# Editing a minibinder against a DUF4410 protein

The target is a DUF4410 domain-containing protein from Phycisphaerae.

Target sequence: MRFERWVGGLLICVGLNACTLERTVLRDSASSTYWRAADELDFWDDLALRPVTTNSDALHGLLGLAGEEASTEAYDLRLAAARERGWISTDDELLRNESATVGMIAVAVCDILGVQGGLSMRVLGPSPRYCTKELVFRELIPPRTENQSLSGLEFIDLVSRMEDELRRQSAGAAEPREETES

Starting binder sequence: MKTLEEIIEEFGPGAEKEITASNGDTYDVQIDEDLDLWVKNLDAPDEFNSIFIDSKEAIELIEEEYFDEDGEPKEDDEEANILADVRKALS

Backbone model:
């Protein structure tokens, strides 16, 4: 009995190792240096070279797109603002230099772009799974699950596509209340 | 009339069907490999207005809050009406 479990345990450990490689912690974040409004070009240039987008950098970029005051050195203020907008559960612990999950980024993108998610989100609140699937379906991000991450360049591409979408929304309608189509 | 859970269990992953809802629009109803239910408006494909149901908890809360015991919407709600049309077409 124990020897069979030991062999099964070995196979499970191999599978588990593959799953644990999705989380990355960087030494620092671009927004630790380039957080001022005057630094924004340097922020994006630095981010473009990074293997993953950290929570600090994702929130800096996303809060700026949302029209919030993103020019702050204090990560705790970014985190509080993101929680106020409902992008992050109050139970989530988001470390500043840890890679941001696609799920958190996708919830923020859904909020910024006005993606409503239907009855499920009305009864349960924001859905990282739904928002991730919607972004992949619309080709705003490459194929990812909600627990994966984006490179700095992939996040920059996402932001660029979001800016295009926001411009289209502004040109197409005075108010988001949308109307008649169904 | 079948519940949403019964429909998902009966048709299973990979099922896809078009329906015409009572509002006159055509919807694509899909069950994906995760057993998530998608209801997408084919007459407005560029809009972010998909109905997505990804858990039994969501199903229970939706059916309790938006539907009566006969499976009819308690109030006039566009998405609840579309889901009622889906349940009727797939029952």

Every structure and every effect on binding described here comes from computation, not experiment.

## The binder's strands, loops and helices at the interface

The first candidate, S55A, is worth a look because it is predicted to impair binding severely. In the parent sequence, S55 sits in a binder loop and only grazes target L124. Alanine removes its hydroxyl, and the variant cannot be placed reliably on the target. So light a contact does not explain so large a loss.

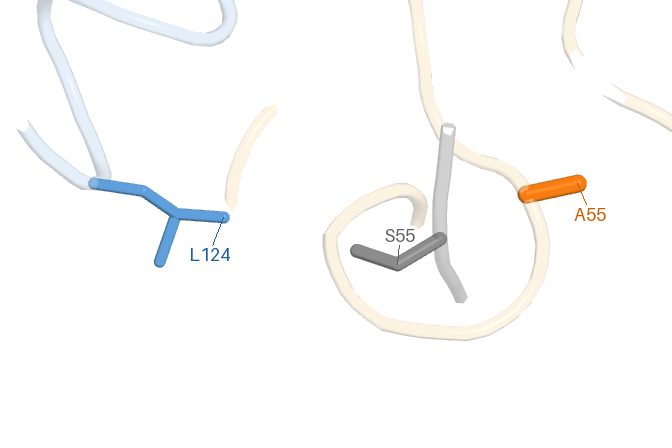
S55A laid onto the parent pose near target L124, with the old side chain gray, the new one orange and the target blue. Here and below, any dashes link polar atoms that lie close in one sampled model; some don't hold up in repeat predictions, and the text doesn't count them.

The E47L variant is expected to bind about as tightly as the parent sequence and is not kept. This loop residue hydrogen-bonds to target R138 through its backbone, which leucine also does. Binder F48 gains packing against target L113, and binder S50 a hydrogen bond to target E134, without evident benefit.

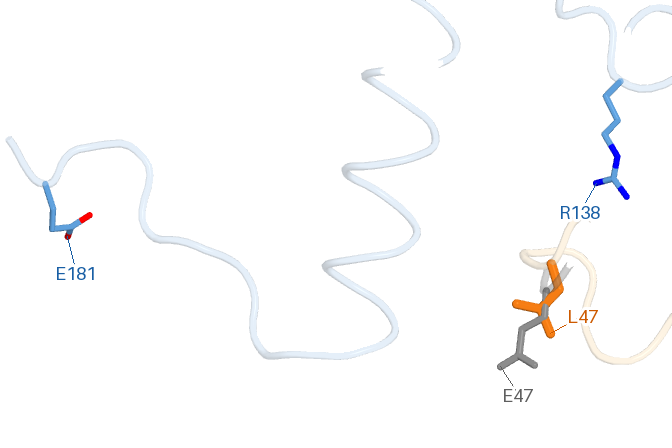
E47L beside target R138 and E181.

D36Y probably makes a worse binder, according to the prediction. On the binder's third strand, D36 forms salt bridges with target R129 and K133. Tyrosine still hydrogen-bonds to R129 and rests against K133, but it is uncharged, suggesting that this basic patch prefers a carboxylate.

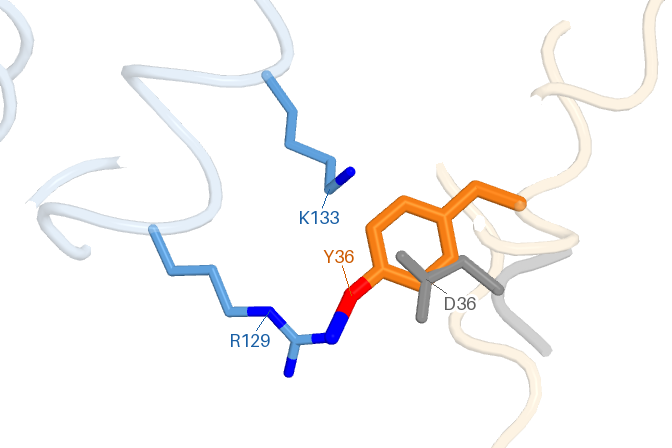
D36Y beside target R129 and K133.

After E47D, modelled binding remains comparable, and the parent sequence stands. The shorter acid preserves the backbone hydrogen bond to target R138, consistent with a side chain that contributes little in this pose.

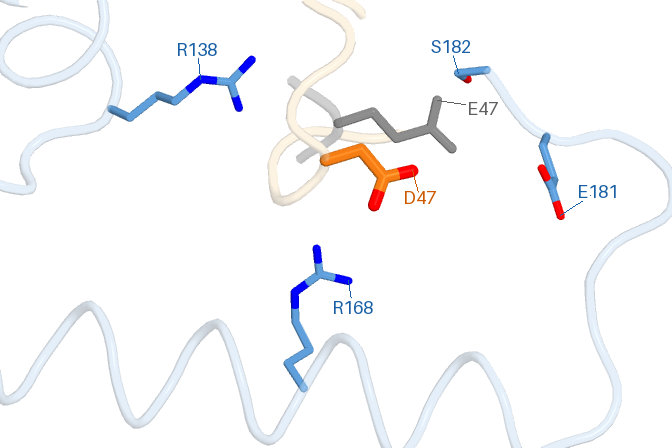
E47D with target R138, R168, E181 and S182.

E79I brings a predicted loss of affinity. In the binder's third helix, E79 lies against target G118 and L119, hydrogen-bonds to the L119 backbone and forms a salt bridge with target R122. Isoleucine retains only the packing, and binder E57 also loses contact with target L124. Hydrophobic bulk apparently cannot replace the polar interactions.

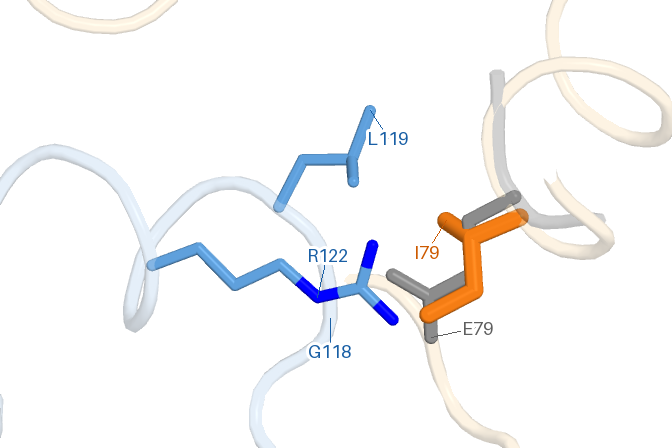
E79I beside target G118, L119 and R122.

With D36N, F48L and F52P together, computed affinity probably sinks below that of the parent sequence. Asparagine removes the charge facing target R129 and K133. Leucine replaces a loop ring that rests against target V115, E134, R138 and E165. Proline, poorly suited to a strand, replaces a residue that contacts target Y130 and K133 and makes a backbone hydrogen bond to target S120. No dependable pose emerges, and the blame cannot be assigned to any one edit.

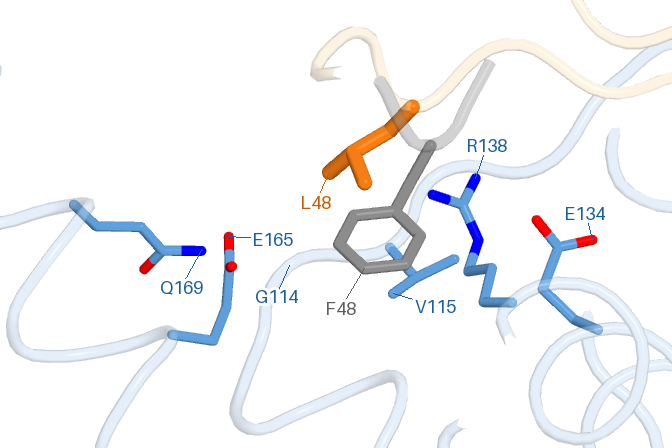
F48L with target G114, V115, E134, R138, E165 and Q169.

E47P merits a look because it leaves predicted binding essentially unmoved. Proline gives up the backbone hydrogen bond to target R138 and makes no lasting contact, so that bond seems dispensable. Elsewhere, binder D36 gains packing against target K133, while binder F48 parts from target V115. The edit is not kept.

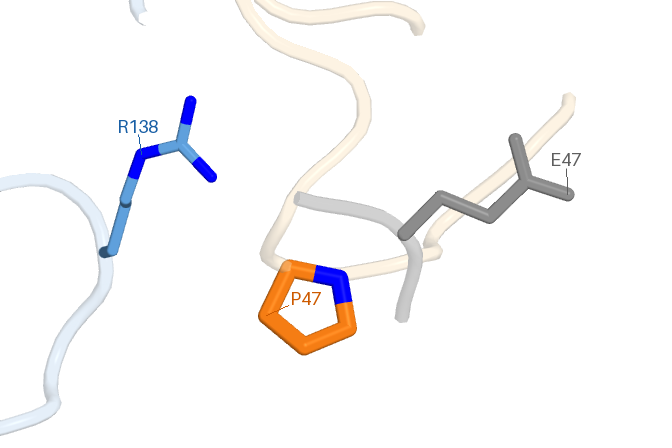
E47P near target R138, with the old binder laid onto the new pose.

The D77N variant is expected to bind less tightly than the parent sequence. D77, in a binder loop, forms a salt bridge with target R122, whereas asparagine only brushes target L119 and R122. The side chains are similar in size, so charge is the likely difference. A new backbone hydrogen bond from binder P45 to target R138 does not compensate.

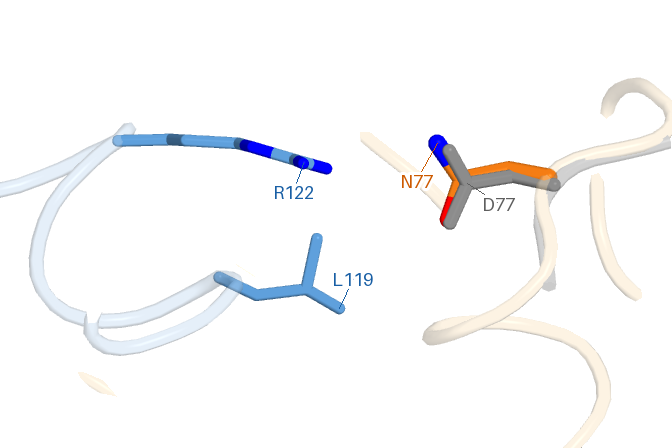
D77N beside target L119 and R122.

S50Y is probably a neutral change in the model. The loop serine skims target G117, G118, Y130 and E134, while tyrosine settles against target F137. Aromatic rings often pack well together, but this pairing brings no clear advantage and is not carried forward.

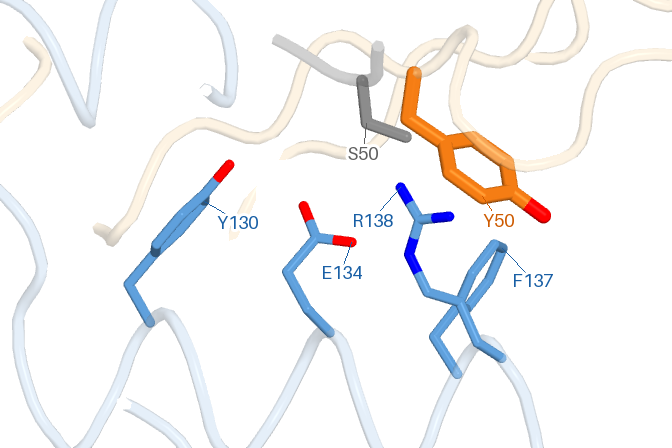
S50Y with target Y130, E134, F137 and R138.

After L83A, modelled binding deteriorates. From the binder's third helix, L83 makes hydrophobic contact with target L119, which alanine seems too short to maintain. The pose shifts: binder E65 meets L119, but binder E47, E57 and I62 lose their contacts with target R138, L124 and V123, respectively. The starting design remains the parent sequence.

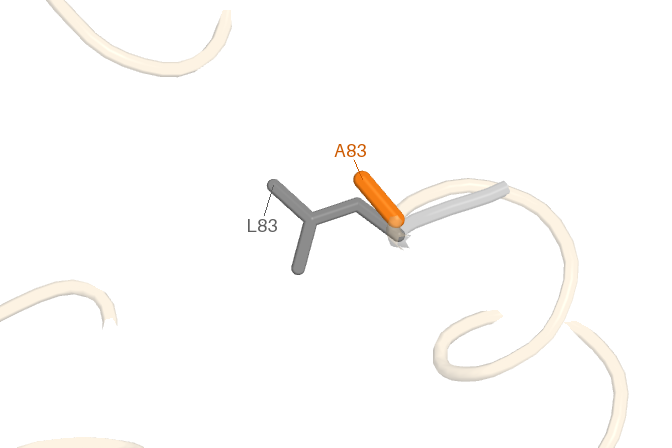
L83A with the old binder laid onto the new pose and no target residue near enough to draw.

## Around target G118 and the neighbouring helices

Combining I53M, E79Q and S91Q brings a large predicted gain in affinity, and this candidate becomes the parent sequence. On the binder's fourth strand, I53 only grazes target S120. In a shifted pose, M53 pairs backbone to backbone with target G118, makes a backbone hydrogen bond to target Y130, and packs against Y130 and target K133. Methionine's flexible, unbranched chain may let the strand sit closer.

Binder Q79 exchanges the salt bridge to target R122 for a hydrogen bond, keeps its packing, and bonds to the backbone of target G117 and L119. Set beside E79I, this suggests that hydrogen bonding matters more here than charge. Binder position 91 stays clear of the target. Binder F48, F52 and D54 gain packing against target L113, G117 and G118, respectively, while binder E47 releases target R138. No single edit can be credited.

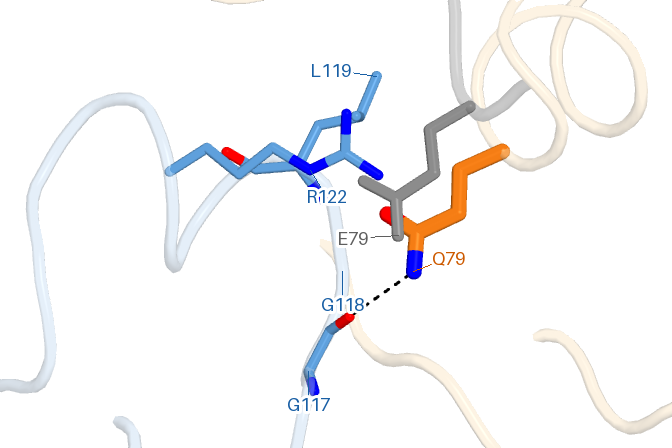
E79Q beside target G117, G118, L119 and R122.

The D54F variant's computed affinity probably sinks far below that of the parent sequence. Binder D54, on the fourth strand, now nestles against target G118 and L119 and hydrogen-bonds to the backbone of target L119 and S120, as well as the S120 side chain. Phenylalanine cannot supply these side-chain bonds and retains only packing against L119. The disruption appears to spread along the strand, as binder F52 leaves target G117 and binder M53 loses its pairing with G118. Binder D46 also approaches the like-charged target E165.

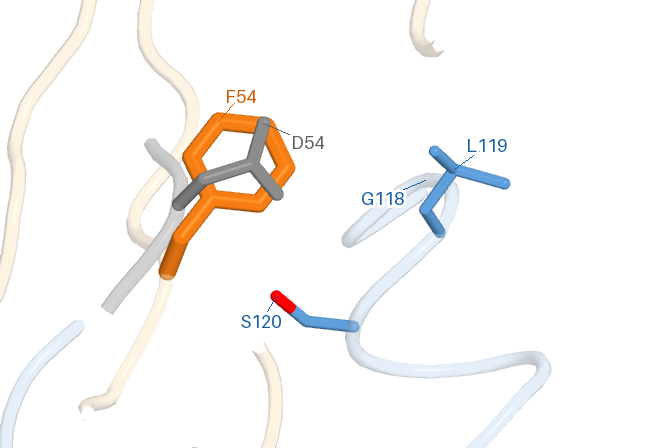
D54F beside target G118, L119 and S120.

The candidate with W38Y, E57K and D77N is worth a look because it is predicted to impair binding greatly. On the third strand, W38 spans target K133, E134 and F137, but the smaller tyrosine reaches only F137. In the second helix, K57 loosens the contact with target L124, and N77 again forfeits the salt bridge to target R122. Binder K40 gains contact with F137, but binder F48 leaves target L113, V115 and E165. D77N probably contributes, given its earlier result, though each edit's share is unknown.

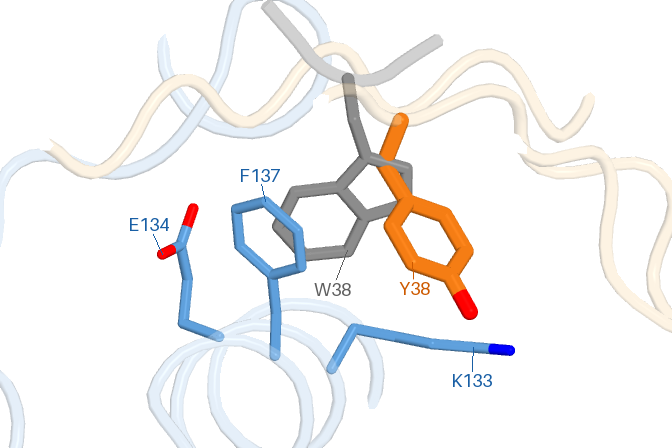
W38Y beside target K133, E134 and F137.

## The binder's fourth strand and its flanking loops

After E47D is applied to the current parent sequence, modelled binding improves, and the edit is carried forward. Neither acid holds a contact with the target. Instead, nearby binder N49 gains hydrogen bonds to the backbone of target G114 and Q116, although binder Q79 loses its bond to target L119. The shorter side chain may favor a different loop shape. This edit was neutral in the starting design, so its value appears to depend on the surrounding sequence and pose.

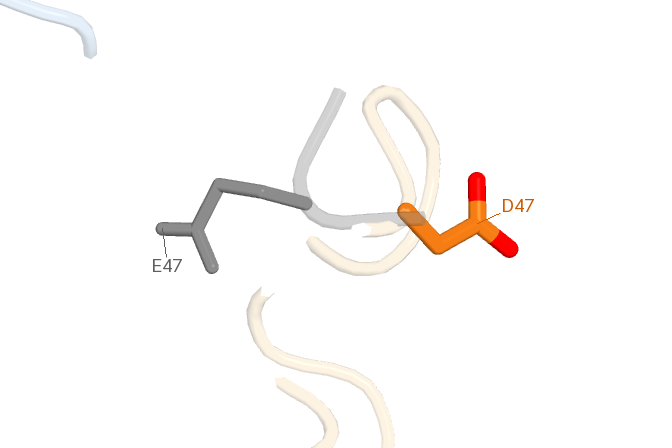
E47D with the old binder laid onto the new pose and no target residue near enough to draw.

I51M, F52Y and M53Y together probably make a worse binder in the model. Along the fourth strand, M51 keeps the contacts with target F137 and R138 and adds packing against R138, while Y52 still lies against target G117 and G118. Y53 adds contact with target E134 and a hydrogen bond to the backbone of target Y130, but lacks the backbone pairing with G118. That loss may outweigh the gains, including binder Q79's restored bond to target L119, although the edits are not tested separately.

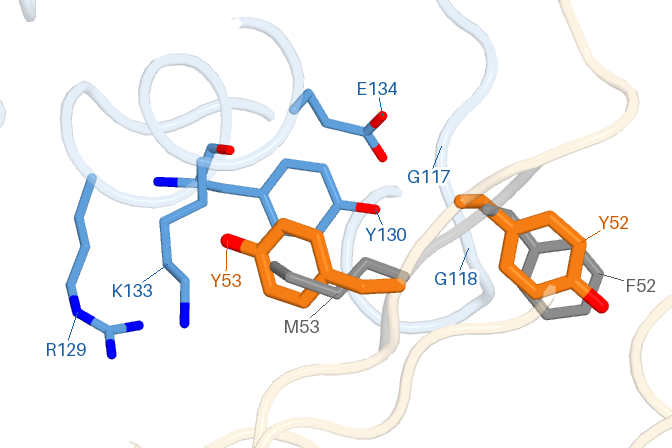
M53Y and F52Y with target G117, G118, R129, Y130, K133 and E134.

Combining D54S, S55R and L61M brings a large predicted loss of affinity. S54 touches target Y130 and bonds through its backbone to target S120, but lacks aspartate's hold on the backbone of target L119 and S120. R55 loses serine's backbone hydrogen bond to S120. In the second helix, M61 keeps contact with target V123 and adds target L124. Binder Q79 regains its bond to L119, while binder N49 releases target G114 and Q116. Earlier losses at binder positions 54 and 55 make those edits plausible causes, but neither is isolated here.

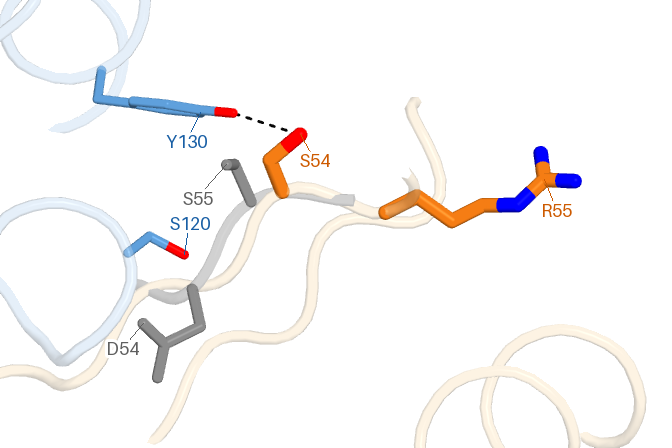
D54S and S55R near target S120 and Y130, with the old binder laid onto the new pose.

## The whole interface

The best design carries E47D, I53M, E79Q and S91Q. It is predicted to bind far better than the starting design, with a confidently modelled interface.

Final binder sequence: MKTLEEIIEEFGPGAEKEITASNGDTYDVQIDEDLDLWVKNLDAPDDFNSIFMDSKEAIELIEEEYFDEDGEPKEDDEQANILADVRKALQ

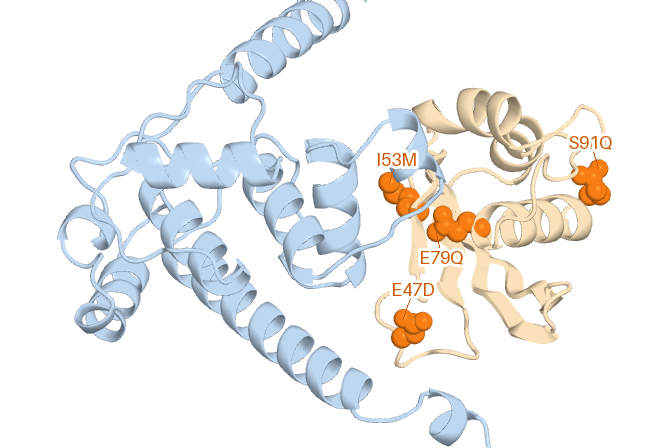
The final complex, with the target pale blue, the binder pale orange and side chains that differ from the start as orange spheres.

The predictions favor a binder strand fitted closely to target G117 through S120, with methionine at binder position 53, aspartate at 54 and serine just beyond at 55. They favor acids at binder positions 32, 34 and 36 facing the patch formed by target R129 and K133, and an acid at 77 with a hydrogen-bonding side chain at 79 facing target R122. In the favored design, binder W38 and F48 supply broad aromatic packing, while binder L61, I62, Y66 and L83 cover the hydrophobic patch at target L119 and V123. Aspartate is preferred at binder position 47 in the later pose.

The edits to avoid, by the same predictions, are those that neutralize binder D36 or D77, put hydrophobic side chains at 54 or 79, shorten L83, replace S55, or disturb the strand's backbone pairing with target G118.